Q: The target is a DUF5659 domain-containing protein from Clostridium: MSSIYKTSSNNCAAFLLYFGYAFTLEEDLNNKVYFKFDATEAGFFDSLQDFKDACKDRRSVYVDYARLIYLQDFIRKSVRIYKENKKGDEVNER

The starting antibody Fv has heavy (HC) and light (LC) chains, each numbered sequentially: VH: QVQLVQSGAEVKKPGASVKVSCKASGYTSKYDSIHWVRQAPGQGLEWMGYIRPSNGETKYNEKFKGKATMTSDTSASTAYMELSSLRSDDTAVYYCARWIRGEGGFEYWGQGTTVTVSS VL: DIVMTQSPSTLSASVGDRVTITCKASQSVIVLLAWYQQKPGKAPKLLISDAAFLESGVPSRFSGSGSGTEFTLTISSLQPDDFATYFCQQNVGGRWTFGQGTKLEIK

Predicted complex (target, then binder):
Amino acid sequence: MSSIYKTSSNNCAAFLLYFGYAFTLEEDLNNKVYFKFDATEAGFFDSLQDFKDACKDRRSVYVDYARLIYLQDFIRKSVRIYKENKKGDEVNER
Amino acid sequence: QVQLVQSGAEVKKPGASVKVSCKASGYTSKYDSIHWVRQAPGQGLEWMGYIRPSNGETKYNEKFKGKATMTSDTSASTAYMELSSLRSDDTAVYYCARWIRGEGGFEYWGQGTTVTVSS
Amino acid sequence: DIVMTQSPSTLSASVGDRVTITCKASQSVIVLLAWYQQKPGKAPKLLISDAAFLESGVPSRFSGSGSGTEFTLTISSLQPDDFATYFCQQNVGGRWTFGQGTKLEIK
Repeated sequence: MSSIYKTSSNNCAAFLLYFGYAFTLEEDLNNKVYFKFDATEAGFFDSLQDFKDACKDRRSVYVDYARLIYLQDFIRKSVRIYKENKKGDEVNER
Repeated sequence: QVQLVQSGAEVKKPGASVKVSCKASGYTSKYDSIHWVRQAPGQGLEWMGYIRPSNGETKYNEKFKGKATMTSDTSASTAYMELSSLRSDDTAVYYCARWIRGEGGFEYWGQGTTVTVSS
Repeated sequence: DIVMTQSPSTLSASVGDRVTITCKASQSVIVLLAWYQQKPGKAPKLLISDAAFLESGVPSRFSGSGSGTEFTLTISSLQPDDFATYFCQQNVGGRWTFGQGTKLEIK
């Protein structure tokens, strides 16, 4: 069983963050940004399954809408800052 | 709404054990956990660990492994924390707190249980 | 383990003052940080979750900010009811730790 879960989905990452799962960012060879989670954290796969079930409309998941919107905005900003720092690193290495 | 009622104050001698109860009422879910937090006189809050009543899962702060044992009785909606081999520096208020899935912190706390260990 | 360090340990202030309490994490908690108020003989009361999100019923003079490793709690105009001890807490992935607390005293 993998100890690392990766997703490029901002919505998935915001959902997992809402339920208390921290991530780090990484970029693949095509400059696509991924969120990396420690999948060994307690309750991680249950929360991930709830997200997947909600996407298929099989199960309602109840959240504080204002908190989720705040975290989605934080996610978008985090990716933008990460990409900006990568561009700065490339310039500095030249 | 959710209420947590803890057992009463305890006075113990060194070497004894104590079992504190925390009875929960109101809304529940399989993801909820009951946390235990210690506060020594005049000191800050110290997270001890949790139990998830739905499946018995526990996680302990390393400092309290071997000292604290957390259990639950789901039919009684009650969580327990037992402290063994009591010492005078175990004198504290012990809180239970409920983490409810989708909450960003501990909104629901018991009233606290004072455990006094004196020779 | 993530160590949470608060500053100052004690703060003296007058009614009407603007006060700021700082919490520093030994590693990033992103925004997974809560602030609590505790009065003598009482359980802590949750004020703020996710660094900046005010909990229901908390007066708007309380605000939180920060992300990553540094966070602040601000009271914009101190009221008599605000003299208490304040704790930060990180809640990343099933491991919860508190800061050591900041006692806010009347000057």

A: All structures and binding changes here are computed, not measured.

Q: What would you expect from LC F53M+V92M as the first step?

A: Expect weaker binding, likely. LC F53 in CDR-L2 rests against target A66 and R67, and LC V92 in CDR-L3 against target A22. The variant cannot be placed reliably, and neither methionine can be blamed alone.

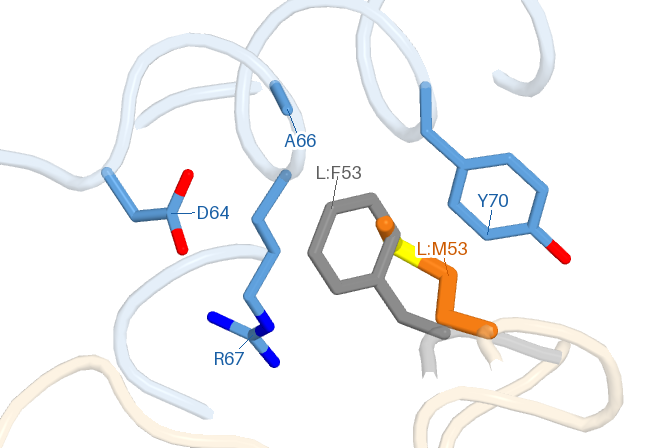
LC F53M near target A66, R67 and Y70, with the old side chain gray, the new one orange and the target blue. Dashes in these pictures mark polar contacts in a single prediction; a bond that most other predictions lack is treated as absent in the text.

Q: Does LC L32D hurt or help binding?

A: It hurts badly, in the prediction. This CDR-L1 leucine covers target L17 and G20, and the variant has no dependable pose. Burying a charge on that nonpolar patch is probably costly.

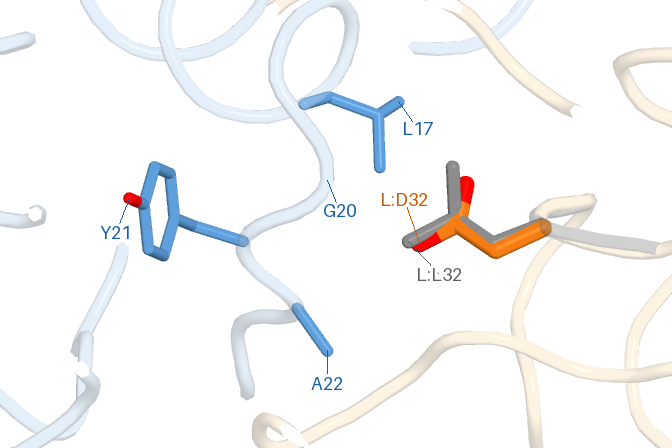
LC L32D, laid onto the earlier pose, beside target L17 and G20.

Q: How does LC V31Y+F53Q stack up against the working design?

A: Far behind it in predicted binding, so the starting design stays. LC V31 touches target F74, and the new contacts are uncertain. Tyrosine may be too bulky there, or glutamine may poorly replace the ring against target A66 and R67.

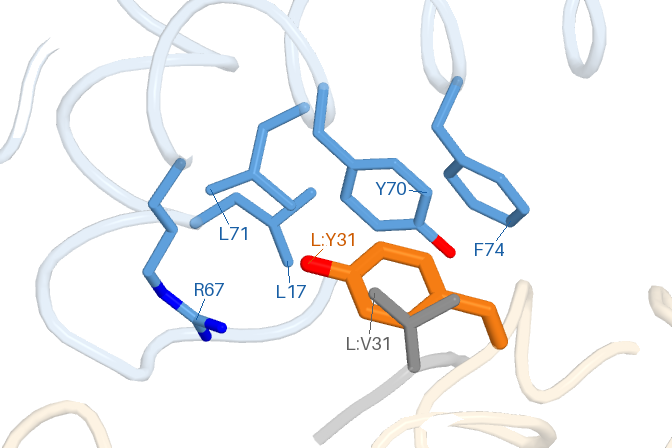
LC V31Y among target L17, Y70, L71 and F74.

Q: Does LC A52G make this a weaker binder?

A: No, a stronger one is predicted, and it becomes the working design. The CDR-L2 alanine only grazes target Y70, whereas glycine hydrogen-bonds to it through the backbone. LC F53 also gains packing with target Y70, and HC R101 with target S47. Removing the methyl may let the loop settle closer.

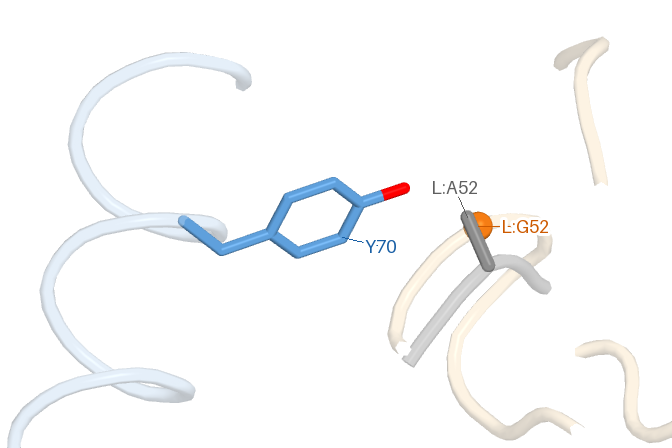
LC A52G beside target Y70.

Q: Does LC I30L+D50R weaken binding?

A: No, modelled binding looks unaffected, and neither mutation is kept. Leucine preserves isoleucine's contacts with target A22, F23 and F74. LC position 50 trades its salt bridge to target R67 for a hydrogen bond to the target Y18 backbone. LC E55 now pairs with target R67, perhaps offsetting losses such as HC G102's bond to that residue.

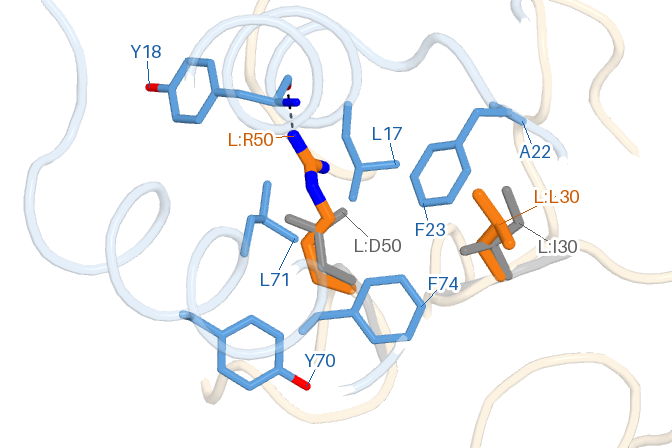
LC I30L+D50R with target Y18, A22, F23, Y70 and F74.

Q: Does HC Y31R+R52Y lose affinity?

A: No, it gains a great deal of predicted affinity and becomes the working design. In CDR-H1, a tyrosine lying against target D46 gives way to an arginine salt-bridged to target D50. HC R101 leaves target S47 and D50 to hydrogen-bond with target Y21 and the F19 backbone. HC position 52 loses its faint contact with target A42. Arginine plausibly suits the acidic patch, but this step isolates neither mutation.

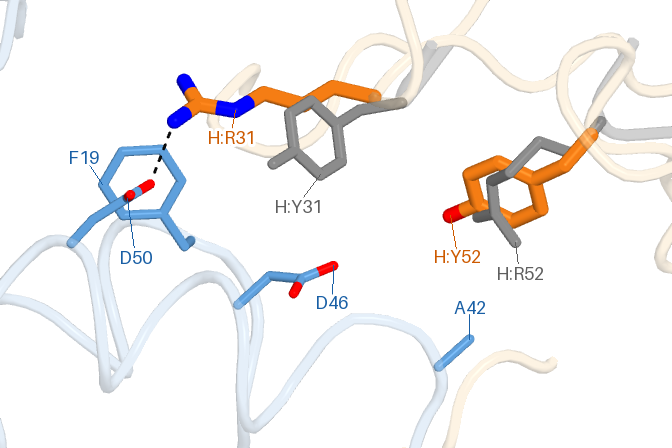
HC Y31R+R52Y with target F19, A42, D46 and D50.

Q: What would you expect from HC Y50M + LC D50S?

A: Expect roughly unchanged binding, so neither is kept. HC Y50 in CDR-H2 has only a marginal contact with target A42 to lose. LC S50 replaces the salt bridge to target R67 with a hydrogen bond and holds target Y70, though not L71. The charge there seems dispensable.

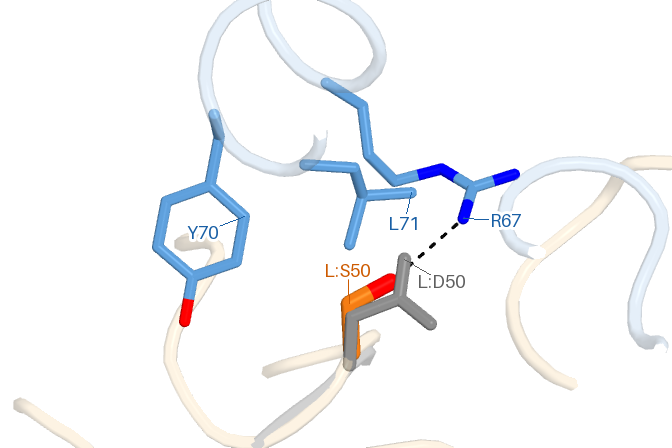
LC D50S beside target R67, Y70 and L71.

Q: Say whether LC I30H hurts or helps.

A: It hurts predicted binding severely. The CDR-L1 isoleucine nestles against target A22, F23 and F74, and with histidine no reliable arrangement emerges. A polar ring probably suits this greasy patch less than an aliphatic chain.

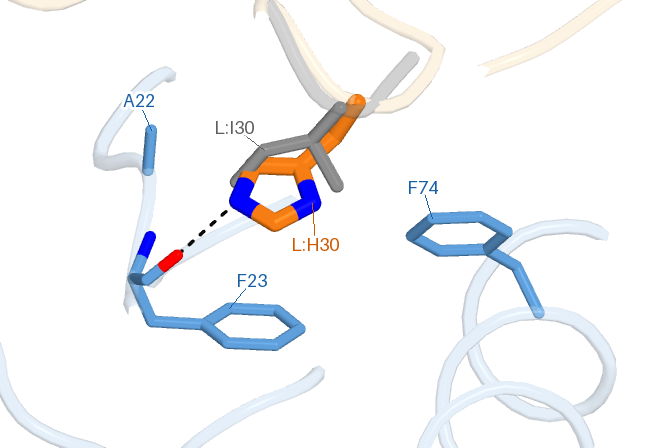
LC I30H with target A22, F23 and F74.

Q: How does HC R31Y + LC G93R compare with the working design?

A: Behind it, as modelled. LC position 93, previously just skimming target E41, gains hydrogen bonds to target F19, G20, Y21 and A42. But HC position 31 loses its salt bridge, and HC R101 shifts from target Y21 back to S47 and D50. The new bonds apparently fail to repay those changes.

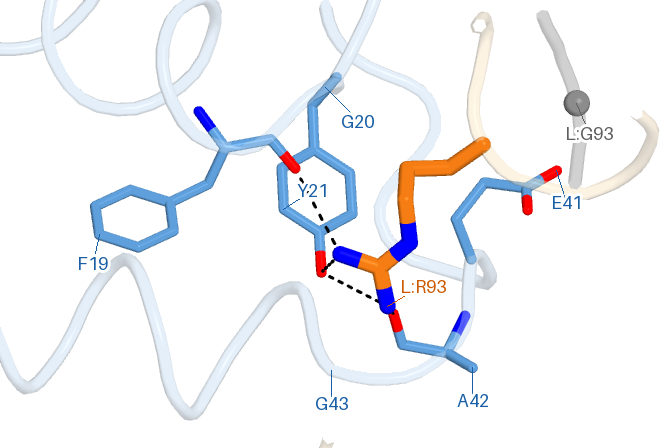
LC G93R near target F19, G20, Y21 and A42, with the old binder laid onto the new pose.

Q: Does LC A51Y make a weaker binder?

A: Yes, a much weaker one is predicted. The CDR-L2 alanine hardly reaches target Y70. Tyrosine contacts both target Y70 and F74, while framework residue LC S67 loses target F74. The ring may crowd a closely fitting loop.

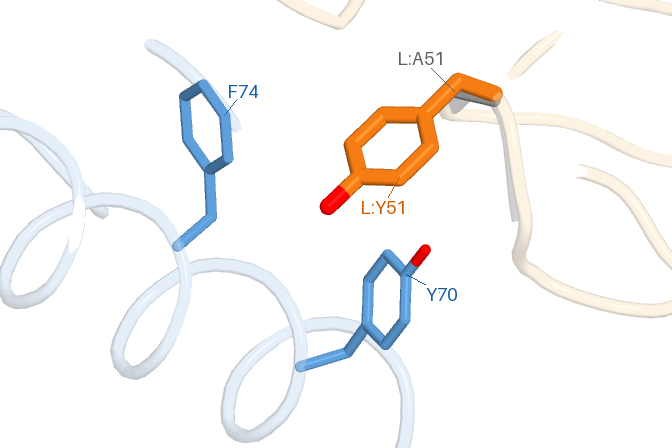
LC A51Y beside target Y70 and F74.

Q: Does HC Y50M+E103Y weaken binding?

A: Yes, it is predicted to. The methionine makes no lasting contact, and HC position 103 in CDR-H3 only brushes target R67 either way. LC G93 gains a backbone bond to target G20, but HC R101 again abandons target Y21 for S47 and D50, which may contribute to the decline.

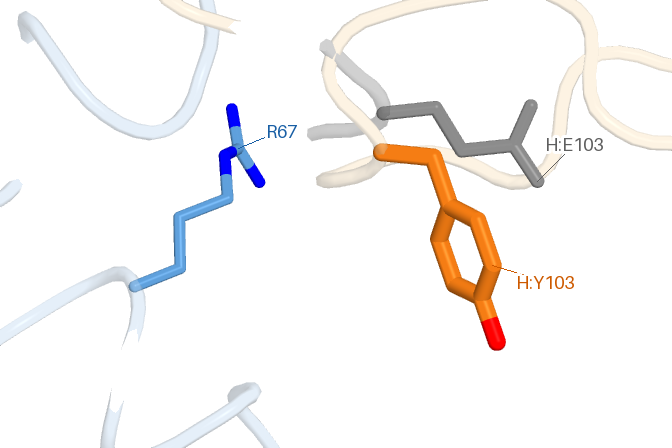
HC E103Y near target R67.

Q: Does LC A51V lose affinity?

A: Yes, computed affinity falls. Valine scarcely meets target Y70, like alanine. LC V31 gains target L71, but LC S67 again loses target F74. Even modest extra bulk seems unwelcome here.

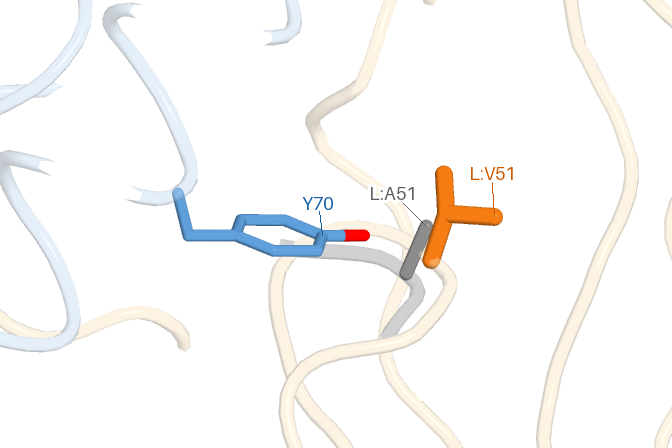
LC A51V beside target Y70.

Q: What would you expect from LC F53M+V92W?

A: Expect about the same binding, so the working design stays. Methionine keeps the ring's contacts with target A66, R67 and Y70, while tryptophan extends from target A22 to F23 and T24. Target E41 gains bonds to HC R101 and LC G94, but LC L32 loses target G20 and LC S67 loses target F74. Gains and losses may cancel.

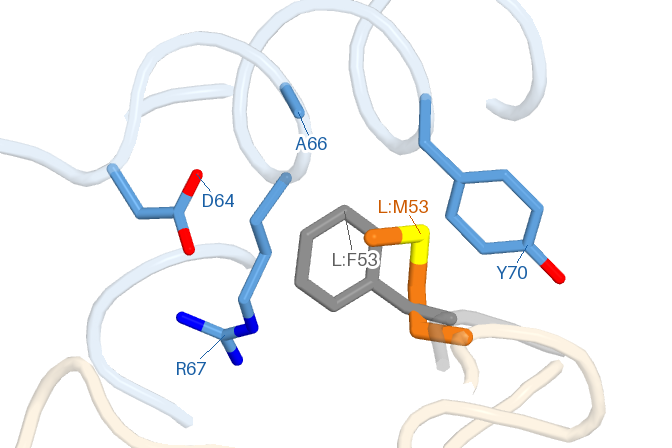
LC F53M with target D64, A66, R67 and Y70.

Q: Does LC D50G+G93S hurt or help?

A: It hurts modelled binding. Glycine keeps the backbone bond to target Y70 but gives up the target R67 salt bridge and packing against target Y70 and L71. Serine gains target G20 and E41, while HC R101 loses its bonds to the target F19 and A42 backbones. Either mutation could be responsible.

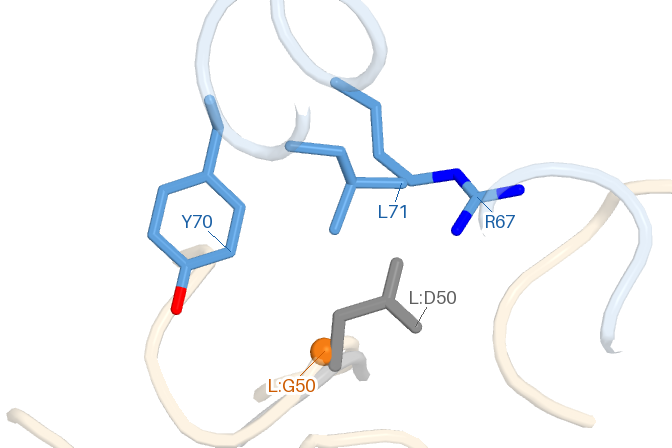
LC D50G beside target R67, Y70 and L71.

Q: How does HC G102F stack up against the working design?

A: Far behind it in the prediction. This CDR-H3 position keeps its backbone bond to target R67 and adds contacts with target Y18 and F19, so contacts alone don't explain the drop. The loop may need glycine's flexibility or small size.

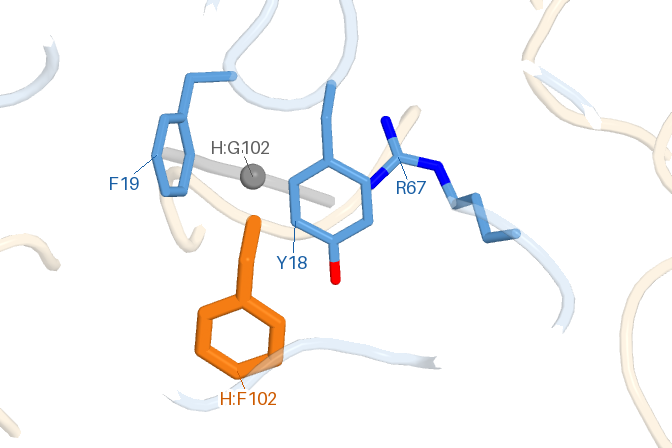
HC G102F with target Y18, F19 and R67.

Q: Does HC E107N + LC V31I make a weaker binder?

A: No, a stronger one is expected, and both mutations join the working design. LC V31 touches target L17 and F74, and isoleucine's extra carbon also reaches target Y70 and L71, plausibly filling a hydrophobic hollow. HC Y52 gains target A42. HC position 107 has no stable target contact before or after, though an indirect effect is possible.

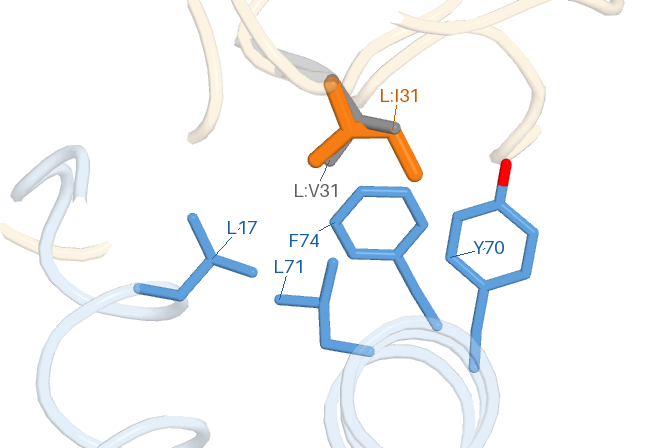
LC V31I among target L17, Y70, L71 and F74.

Q: Does HC E103F + LC I31V weaken binding?

A: Yes, predicted binding drops. Valine retains only target F74, losing L17, Y70 and L71, while HC position 103 stays at the fringe of target R67. This supports the value of isoleucine's reach, without isolating it.

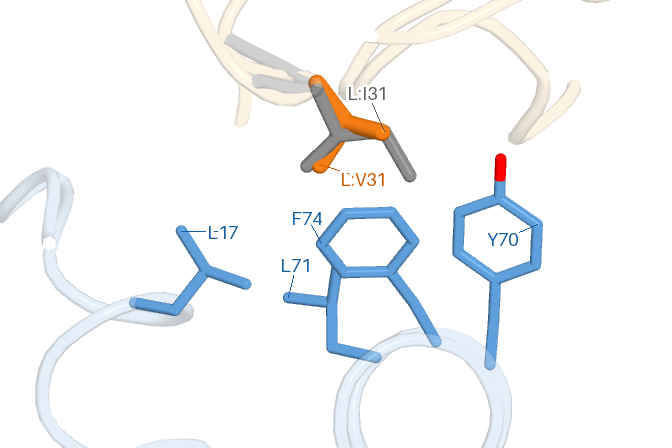
LC I31V among target L17, Y70, L71 and F74.

Q: Which design ranks best overall?

A: The one carrying HC Y31R+R52Y+E107N and LC V31I+A52G, with a confidently modelled interface and far better predicted binding than the start: VH: QVQLVQSGAEVKKPGASVKVSCKASGYTSKRDSIHWVRQAPGQGLEWMGYIYPSNGETKYNEKFKGKATMTSDTSASTAYMELSSLRSDDTAVYYCARWIRGEGGFNYWGQGTTVTVSS VL: DIVMTQSPSTLSASVGDRVTITCKASQSVIILLAWYQQKPGKAPKLLISDAGFLESGVPSRFSGSGSGTEFTLTISSLQPDDFATYFCQQNVGGRWTFGQGTKLEIK

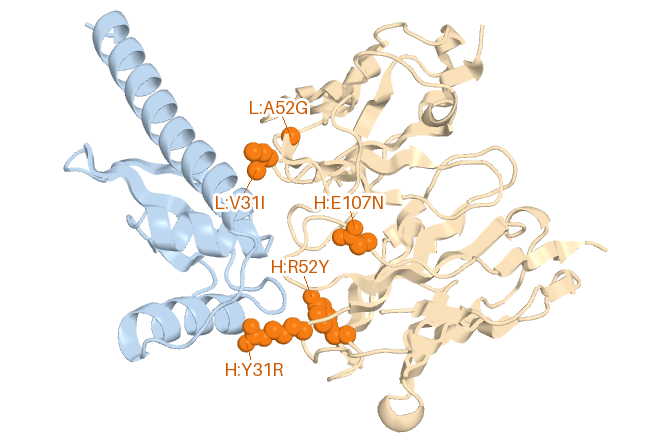
The final complex, with the target pale blue, the binder pale orange and side chains that differ from the start as orange spheres.

Q: What does this target want from a binder?

A: The predictions favor aliphatic side chains at LC 30, 31 and 32 against the hydrophobic surface around target L17, A22, F23, L71 and F74. Beside target Y70, they favor small residues, LC A51 and G52, flanked by a polar side chain at LC 50 and a hydrophobic one at LC 53. They also favor HC R31 paired with target D50, HC R101 bonded to target Y21 and nearby backbone, and glycine at HC 102 by target R67.

They argue against aspartate at LC 32, histidine at LC 30, and added bulk at LC 51 or HC 102, even when that bulk brings new contacts.